# Designing a minibinder for a four-helix bundle protein

Our target is a four-helix bundle protein, or possibly one domain of it.

Target sequence: MEDVRSRNRNRFEDLEVWSKSHKLTLEIYKITNKFPNEEKFRLGDQLRRSTASIATNIVEGNSRKYRKEFLQFLNMARSSLEETKYHLLLARDLGYLSLKSYTELHLNCEEIGKMLASLTRYLKS

Starting binder: EEMREFSDEEVASLSPRMRRLFREDKAAVEEFERKHGGSPAGRRELRFLRRVFNQTHRAALWLARQ

Predicted structure:
């Protein structure tokens, strides 16, 4: 795996995973605005923060010059994604998310996870 | 995976909010099955919906028993 700037296809894929992460963040803001008031600034805030961190870590990693730096940020994005998946499960099991909303958000998380894993594997090869 | 059959007594033991969610979720799975259960892609998503339905409402029952 060489300098990430040497492959234009990888930059395009990185932008797609960011775009999906950004869209997920917007959806989380919309959904958490509907939580009970006491949860908007507790579980809702935690969920919004962890979700936004996925996208911000991708942006920061993509801006770095070296592959190993990008990998560090991608690892943080993957950690933030797992935190988001747990908060979604908790919100679901506490009854704040309908089945339809939860399953759509979960599938989006799984797709982003596959993209992050694929990019990580590419950078390590 | 099939939806777990929850007895009327089990549903009644849930909190009012969780009973409403249970009924909403059940209706959503049944509607999805009617609209999309005839295709392979629809059947795959239906299995996931049923699994999530079972998970949430088993968890709700466990909490209600504590």
């Amino acid at each position: 795996m060489e300098d990430v700037r040497s492959r234009n296809r990888n930059r395009f894929e990185d932008l797609e995973v960011w775009s999906k992460s950004h869209k997920l963040t917007l959806e989380i803001y919309k959904i958490t605005n509907k939580f009970p008031n006491e949860e908007k600034f507790r579980l809702g805030d935690q969920l919004r923060r962890s979700t936004a961190s996925i996208a911000t870590n991708i942006v920061e990693g993509n801006s770095r010059k070296y592959r190993k730096e990008f990998l560090q940020f991608l690892n943080m994005a993957r950690s933030s994604l797992e935190e988001t998946k747990y908060h979604l499960l908790l919100a679901r099991d506490l009854g704040y998310l309908s089945l339809k909303s939860y399953t759509e958000l979960h599938l989006n998380c799984e797709e982003i996870g596959k993209m992050l894993a694929s990019l990580t594997r590419y950078l390590k090869s | 995976e099939e939806m777990r059959e929850f007895s009327d007594e089990e549903v009644a033991s849930l909190s009012p909010r969780m009973r409403r969610l249970f009924r909403e979720d059940k209706a959503a799975v049944e509607e999805f099955e009617r609209k999309h259960g005839g295709s392979p892609a629809g059947r795959r998503e239906l299995r996931f919906l049923r699994r999530v339905f079972n998970q949430t409402h088993r968890a709700a029952l466990w909490l209600a028993r504590q």

The site centres on the target's G95–S98 loop and the flanking helices, which carry R92 and D93 on one side and L99, Y102, T103, H106 and L107 on the other. The 66-residue binder meets it with helices 2 and 3. Every mutation is in the binder, and every residue we name above 66 is the target's.

All structures and binding outcomes here are model predictions, so experiments might show otherwise. Each mutant is built on and compared with the baseline, our best design so far.

## 1. D25V

Problem: In helix 2, D25 forms a salt bridge with target R92, rests against L99 and hydrogen-bonds to its backbone. Do we predict gain, loss or no change from D25V?

Solution: Loss. No reliable binding pose emerges, probably because valine can make neither polar contact.

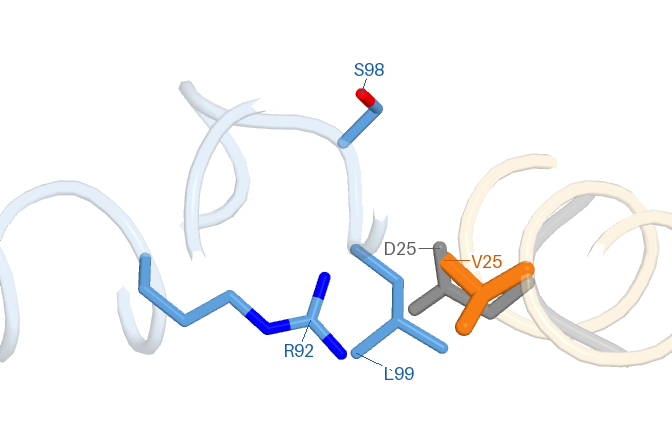
D25V is overlaid on the baseline pose, with the old side chain gray, the new one orange, and target R92, S98 and L99 blue. Only one of the repeated predictions is pictured each time, with dashes for its possible hydrogen bonds; the discussion ignores those that don't recur across predictions.

## 2. F53V

Problem: F53, in helix 3, only grazes target R92 and L99. If built, would F53V be expected to outbind the baseline?

Solution: Probably not; it falls short. Its placement is uncertain, so the ring may give more support than its light contacts suggest.

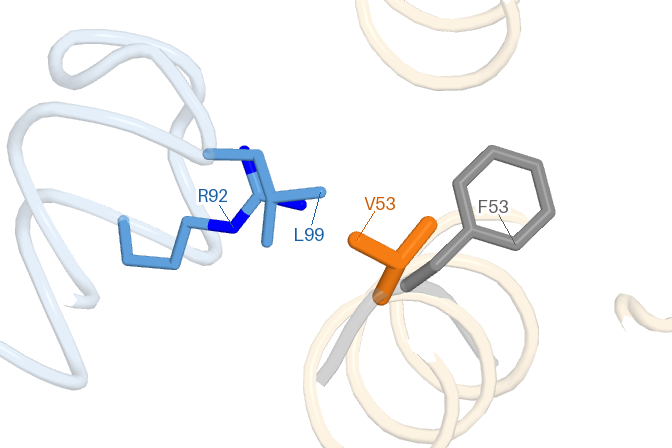
F53V is overlaid on the baseline pose beside target R92 and L99.

## 3. A28T

Problem: A28, in helix 2, makes no lasting target contact. True or false: A28T weakens predicted binding.

Solution: False; it improves greatly, and this becomes the baseline. Threonine reaches target L99, plausibly filling space that alanine leaves empty, although binder R17 loses its hydrogen bond to G95.

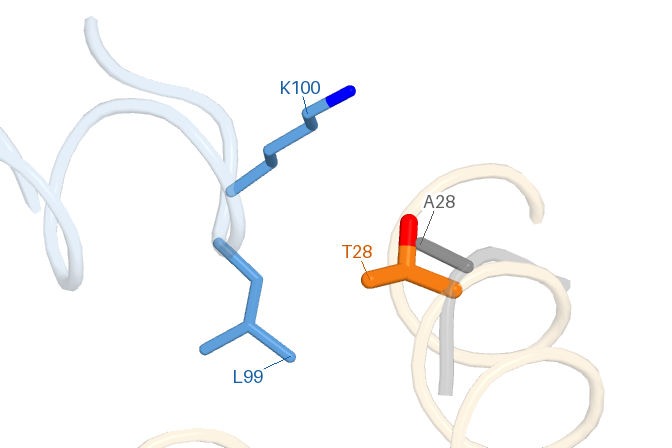
A28T is shown with target L99 and K100.

## 4. Q55E

Problem: Q55, in helix 3, hydrogen-bonds to target D93. Does Q55E bring a predicted gain, loss or no change?

Solution: Loss. E55 forms a salt bridge with R92, but a negative charge near D93 may cost more than the bridge returns.

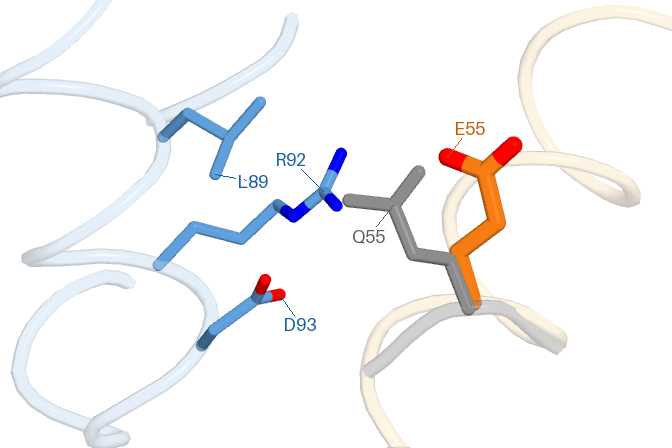
Q55E is shown with target L89, R92 and D93.

## 5. L21I

Problem: L21, in helix 2, lies against target G95 and S98. Should we expect L21I to bind better than the baseline?

Solution: No; it falls far short. I21 keeps G95 but loses S98, while binder R17 regains its bond to G95. Branching nearer the backbone may fit this loop poorly.

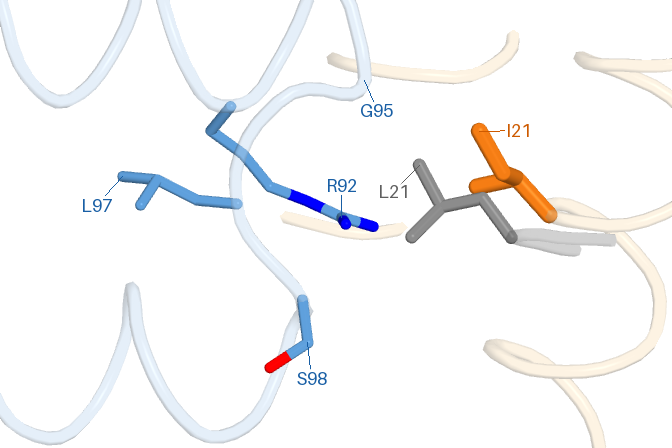
L21I appears with target R92, G95, L97 and S98.

## 6. D25N+E31S+Q55E

Problem: D25 holds target R92 and L99, Q55 bonds to D93, and E31 in helix 2 has no regular partner. True or false: D25N+E31S+Q55E lowers predicted affinity.

Solution: False; it is about even, and the baseline stays. N25 keeps the L99 contacts, E55 takes over the R92 bridge, and S31 remains free. Binder V52 gains T103 and A59 gains D93, while M18 loses its G95 packing and T56 its D93 bond. These changes may cancel.

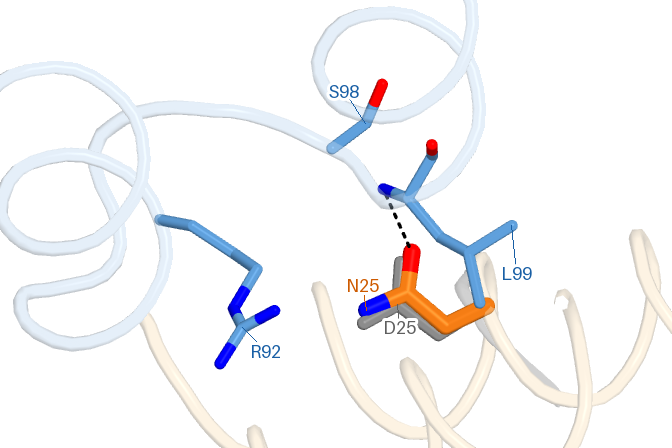
D25N appears with target R92, S98 and L99.

## 7. T28E

Problem: T28 leans on target L99. Is the prediction for T28E gain, loss or no change?

Solution: A large loss, with no dependable pose. A long, charged side chain probably suits this spot beside leucine less than compact alanine or threonine does.

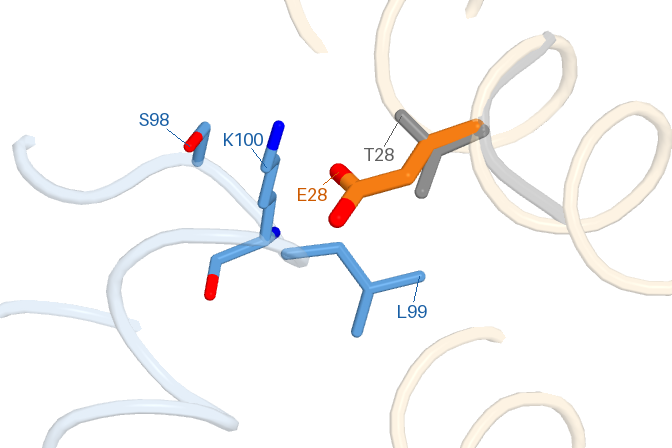
T28E is overlaid on the baseline pose near target S98, L99 and K100.

## 8. D25Y

Problem: D25 links target R92 and the L99 backbone. Would D25Y beat the baseline in modelled binding?

Solution: No; it trails badly and cannot be placed reliably. Tyrosine is presumably too bulky to reproduce the backbone hydrogen bond.

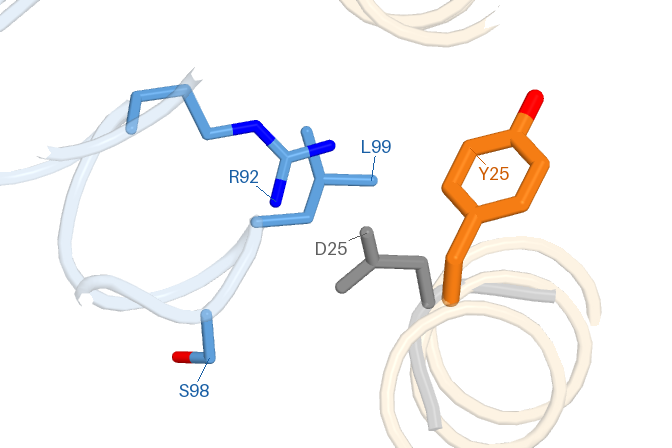
D25Y is overlaid on the baseline pose near target R92, S98 and L99.

## 9. L49K

Problem: L49, in helix 3, sits against target L99 and T103. True or false: L49K reduces predicted binding.

Solution: False; it is about level, and we keep leucine. K49 still touches L99 and hydrogen-bonds to T103. Binder R17 bonds to G95, V29 meets L99, and Q55 switches from D93 to R92, perhaps offsetting the loss of D25's salt bridge and T56's bond to D93.

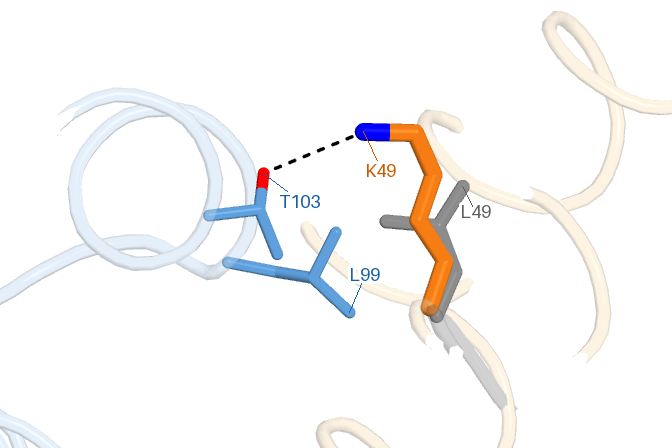
L49K is shown with target L99 and T103.

## 10. D25W

Problem: Recall that D25 engages target R92 and L99. Do you expect gain, loss or no change from D25W?

Solution: A large predicted loss, without a convincing pose. Tryptophan probably crowds the site, and it has no side-chain oxygen to accept a hydrogen bond.

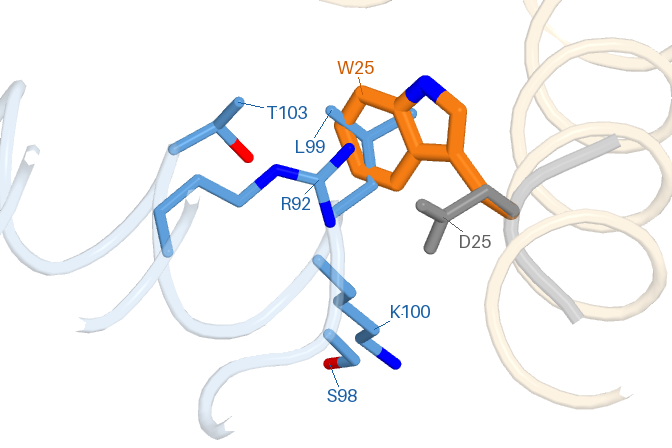
D25W is overlaid on the baseline pose near target R92, L99 and T103.

## 11. L49R

Problem: L49 covers target L99 and T103. If built, would L49R be expected to outbind the baseline?

Solution: Probably not; it falls far behind, its pose unresolved. Since lysine is tolerated, arginine's broad, rigid tip is a likelier cause than charge alone.

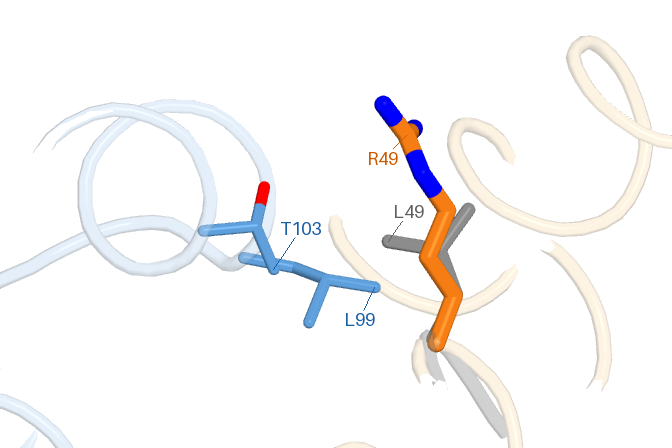
L49R is overlaid on the baseline pose beside target L99 and T103.

## 12. R17M+L21R+T56D

Problem: In helix 2, R17 touches target Y96, and L21 touches G95 and S98. In helix 3, T56 hydrogen-bonds to R92 and D93. True or false: R17M+L21R+T56D weakens computed binding.

Solution: True, and greatly; no trustworthy pose remains. R21 might crowd the loop, or D56 repel D93, but we cannot separate the three mutations.

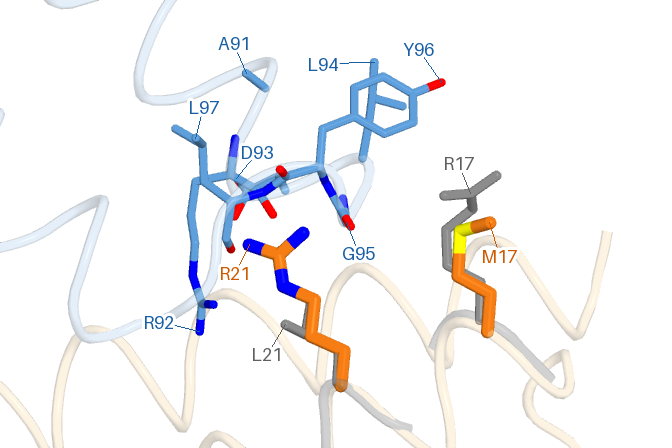
L21R and R17M are overlaid on the baseline pose along target A91 to L97.

## 13. E24H

Problem: E24, in helix 2, just brushes target S98. Is E24H a predicted gain, a loss or neither?

Solution: A loss. H24 also brushes S98, and binder R17 regains its bond to G95, so the contacts do not explain the result.

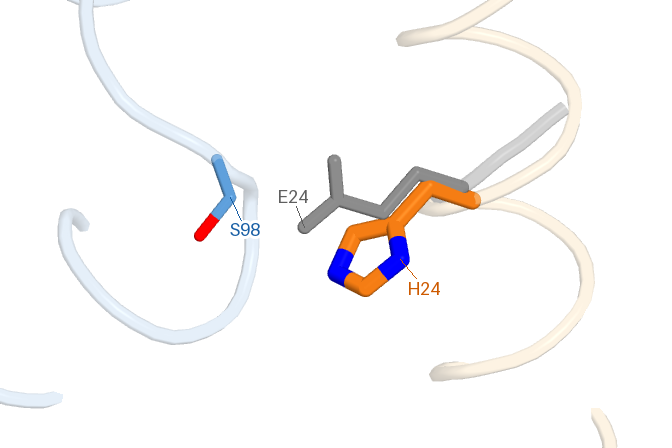
E24H appears beside target S98.

## 14. L49M+Q55M+T56N

Problem: L49 meets target L99 and T103, Q55 bonds to D93, and T56 bonds to R92 and D93. Would L49M+Q55M+T56N top the baseline's predicted affinity?

Solution: No; it lands far below, with no clear pose. Disturbing the hydrogen bonds around R92 and D93 may contribute, though no single mutation can be blamed.

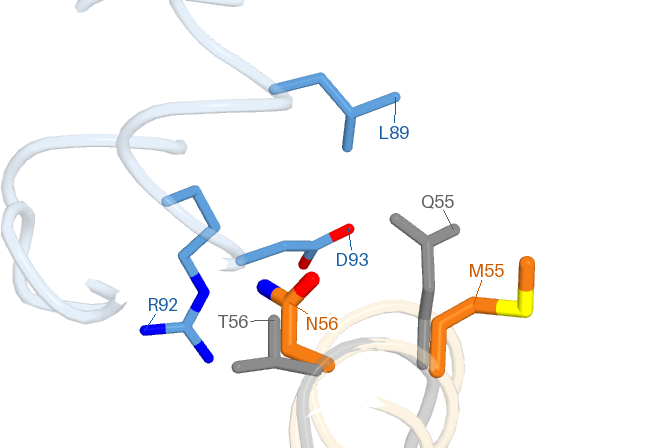
T56N and Q55M are overlaid on the baseline pose near target L89, R92 and D93.

## 15. D25E

Problem: D25 pairs with target R92 and bonds to the L99 backbone. True or false: D25E lowers predicted affinity.

Solution: True, by a wide margin, and the pose becomes uncertain. The charge is unchanged, so one extra carbon probably spoils the hydrogen-bond geometry.

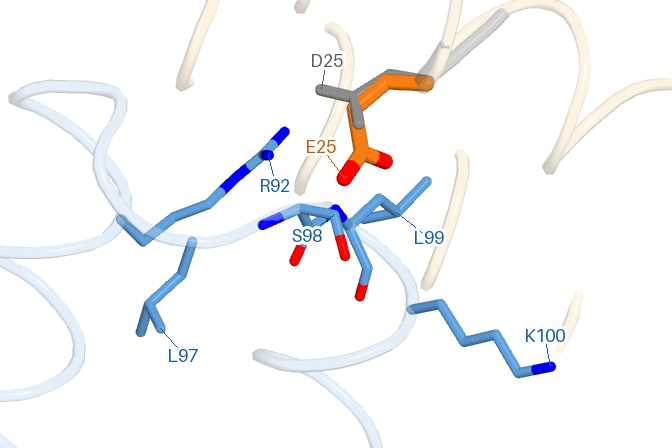
D25E is overlaid on the baseline pose near target R92 and L97 to K100.

## 16. L21Q

Problem: L21 rests on target G95 and S98. Do we predict gain, loss or no change from L21Q?

Solution: Loss. Q21 keeps only S98, while D25's salt bridge and Q55's bond to D93 disappear. Leucine's shape and nonpolar surface seem to seat the loop better.

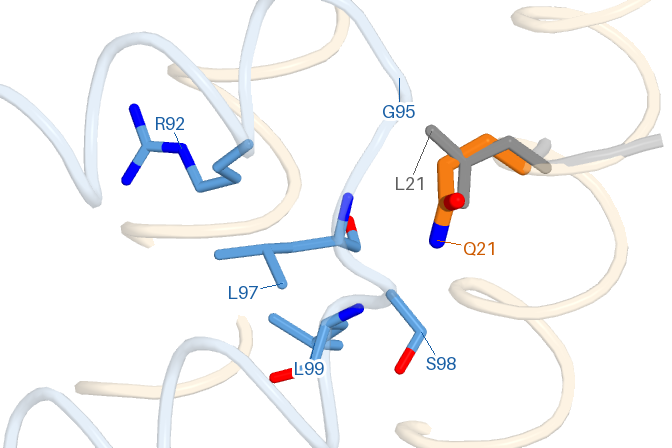
L21Q is shown with target R92, G95 and L97 to L99.

## 17. D25N+E45R+Q55E

Problem: D25 holds target R92 and L99, Q55 bonds to D93, and E45 in helix 3 has no persistent contact. Would D25N+E45R+Q55E be expected to outbind the baseline?

Solution: Most likely, yes, and all three mutations enter the baseline. N25 keeps the L99 contacts, E55 pairs with R92, and R45 lies against L107. Binder A59 gains D93 as T56 loses its bond there. The tie in mutant 6 suggests that R45's added reach helps, but that mutant also carries E31S, so the comparison is imperfect.

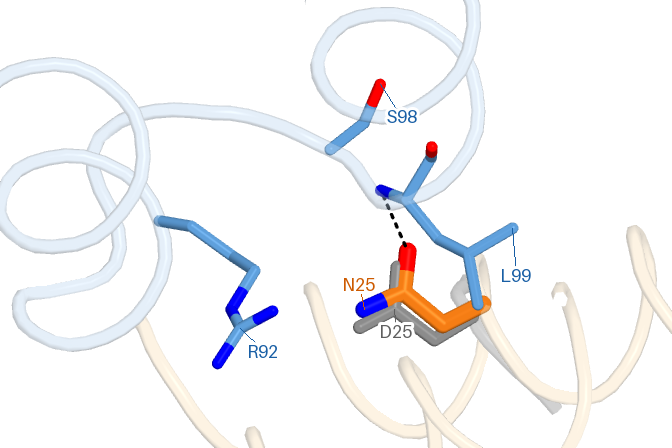
D25N is shown with target R92, S98 and L99.

## 18. R17N+M18L+V52I

Problem: R17 now touches target G95 and Y96, its neighbour M18 skims R92 through G95, and V52 in helix 3 meets L99, Y102 and T103. True or false: R17N+M18L+V52I weakens predicted binding.

Solution: True. N17 bonds to the G95 backbone but leaves Y96, L18 skims only L94 and G95, and I52 trades T103 for R92. Lost packing may outweigh the new bond, though the individual effects are unknown.

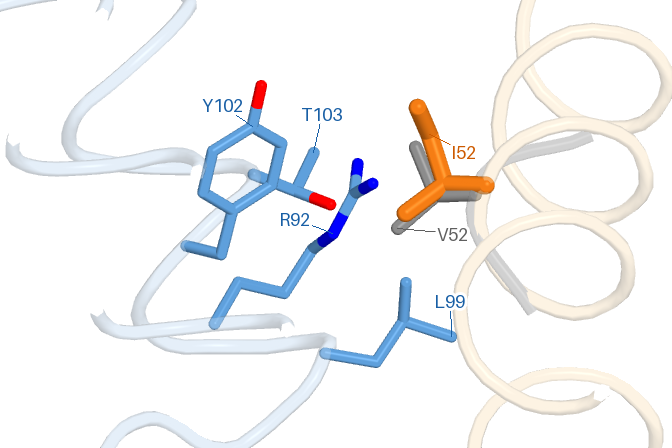
V52I appears with target R92, L99, Y102 and T103.

## 19. M18H

Problem: M18 makes only glancing contact with target R92 through G95. Does M18H bring a predicted gain, loss or no change?

Solution: Gain, and it joins the baseline. H18 hydrogen-bonds to the backbones of D93 and G95 and nestles against L94 and G95. Its polar ring probably satisfies backbone groups that methionine leaves unpaired.

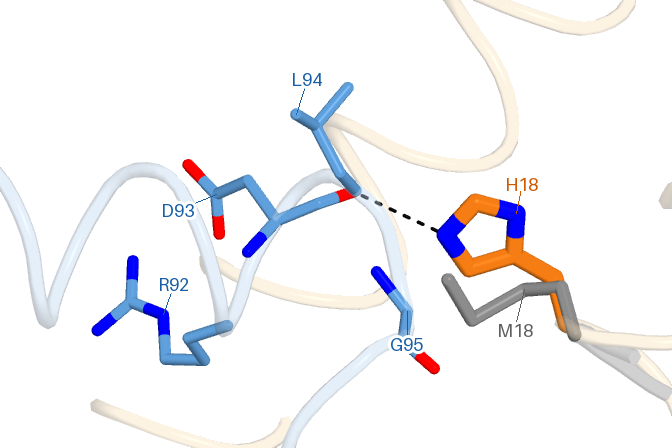
M18H is shown with target R92 through G95.

## What this target wants

The best design is M18H+D25N+A28T+E45R+Q55E, predicted to bind far better than the start, with a confidently modelled interface.

Final binder: EEMREFSDEEVASLSPRHRRLFRENKATVEEFERKHGGSPAGRRRLRFLRRVFNETHRAALWLARQ

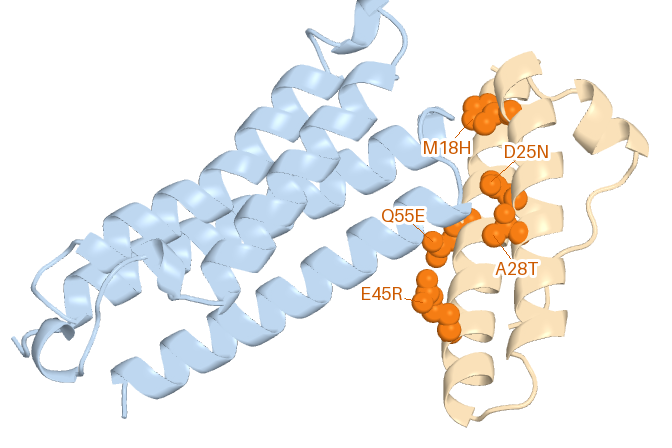
The final complex shows the target in pale blue, the binder in pale orange and the mutated side chains as orange spheres.

The predictions favor surrounding target L99 with the binder's nonpolar V29, L49, V52 and F53, while F48 and R45 extend the contact to T103, H106 and L107. They also favor threonine at 28, although its L99 contact is not prominent in the final complex.

Along the target's loop, they favor histidine at 18 for backbone hydrogen bonds and leucine at 21 for fit, with R17 against G95 and Y96. Position 25 appears to need a short hydrogen-bond acceptor, aspartate or asparagine. T56 and E55 engage target R92, but E55 fares worse alone and is carried forward only alongside N25 and R45.

The predictions argue against valine, glutamate or large aromatics at 25, isoleucine or glutamine at 21, histidine at 24, glutamate at 28, arginine at 49 and valine at 53. At this site, matching a residue's charge or nonpolar character seems insufficient unless its length and shape also fit.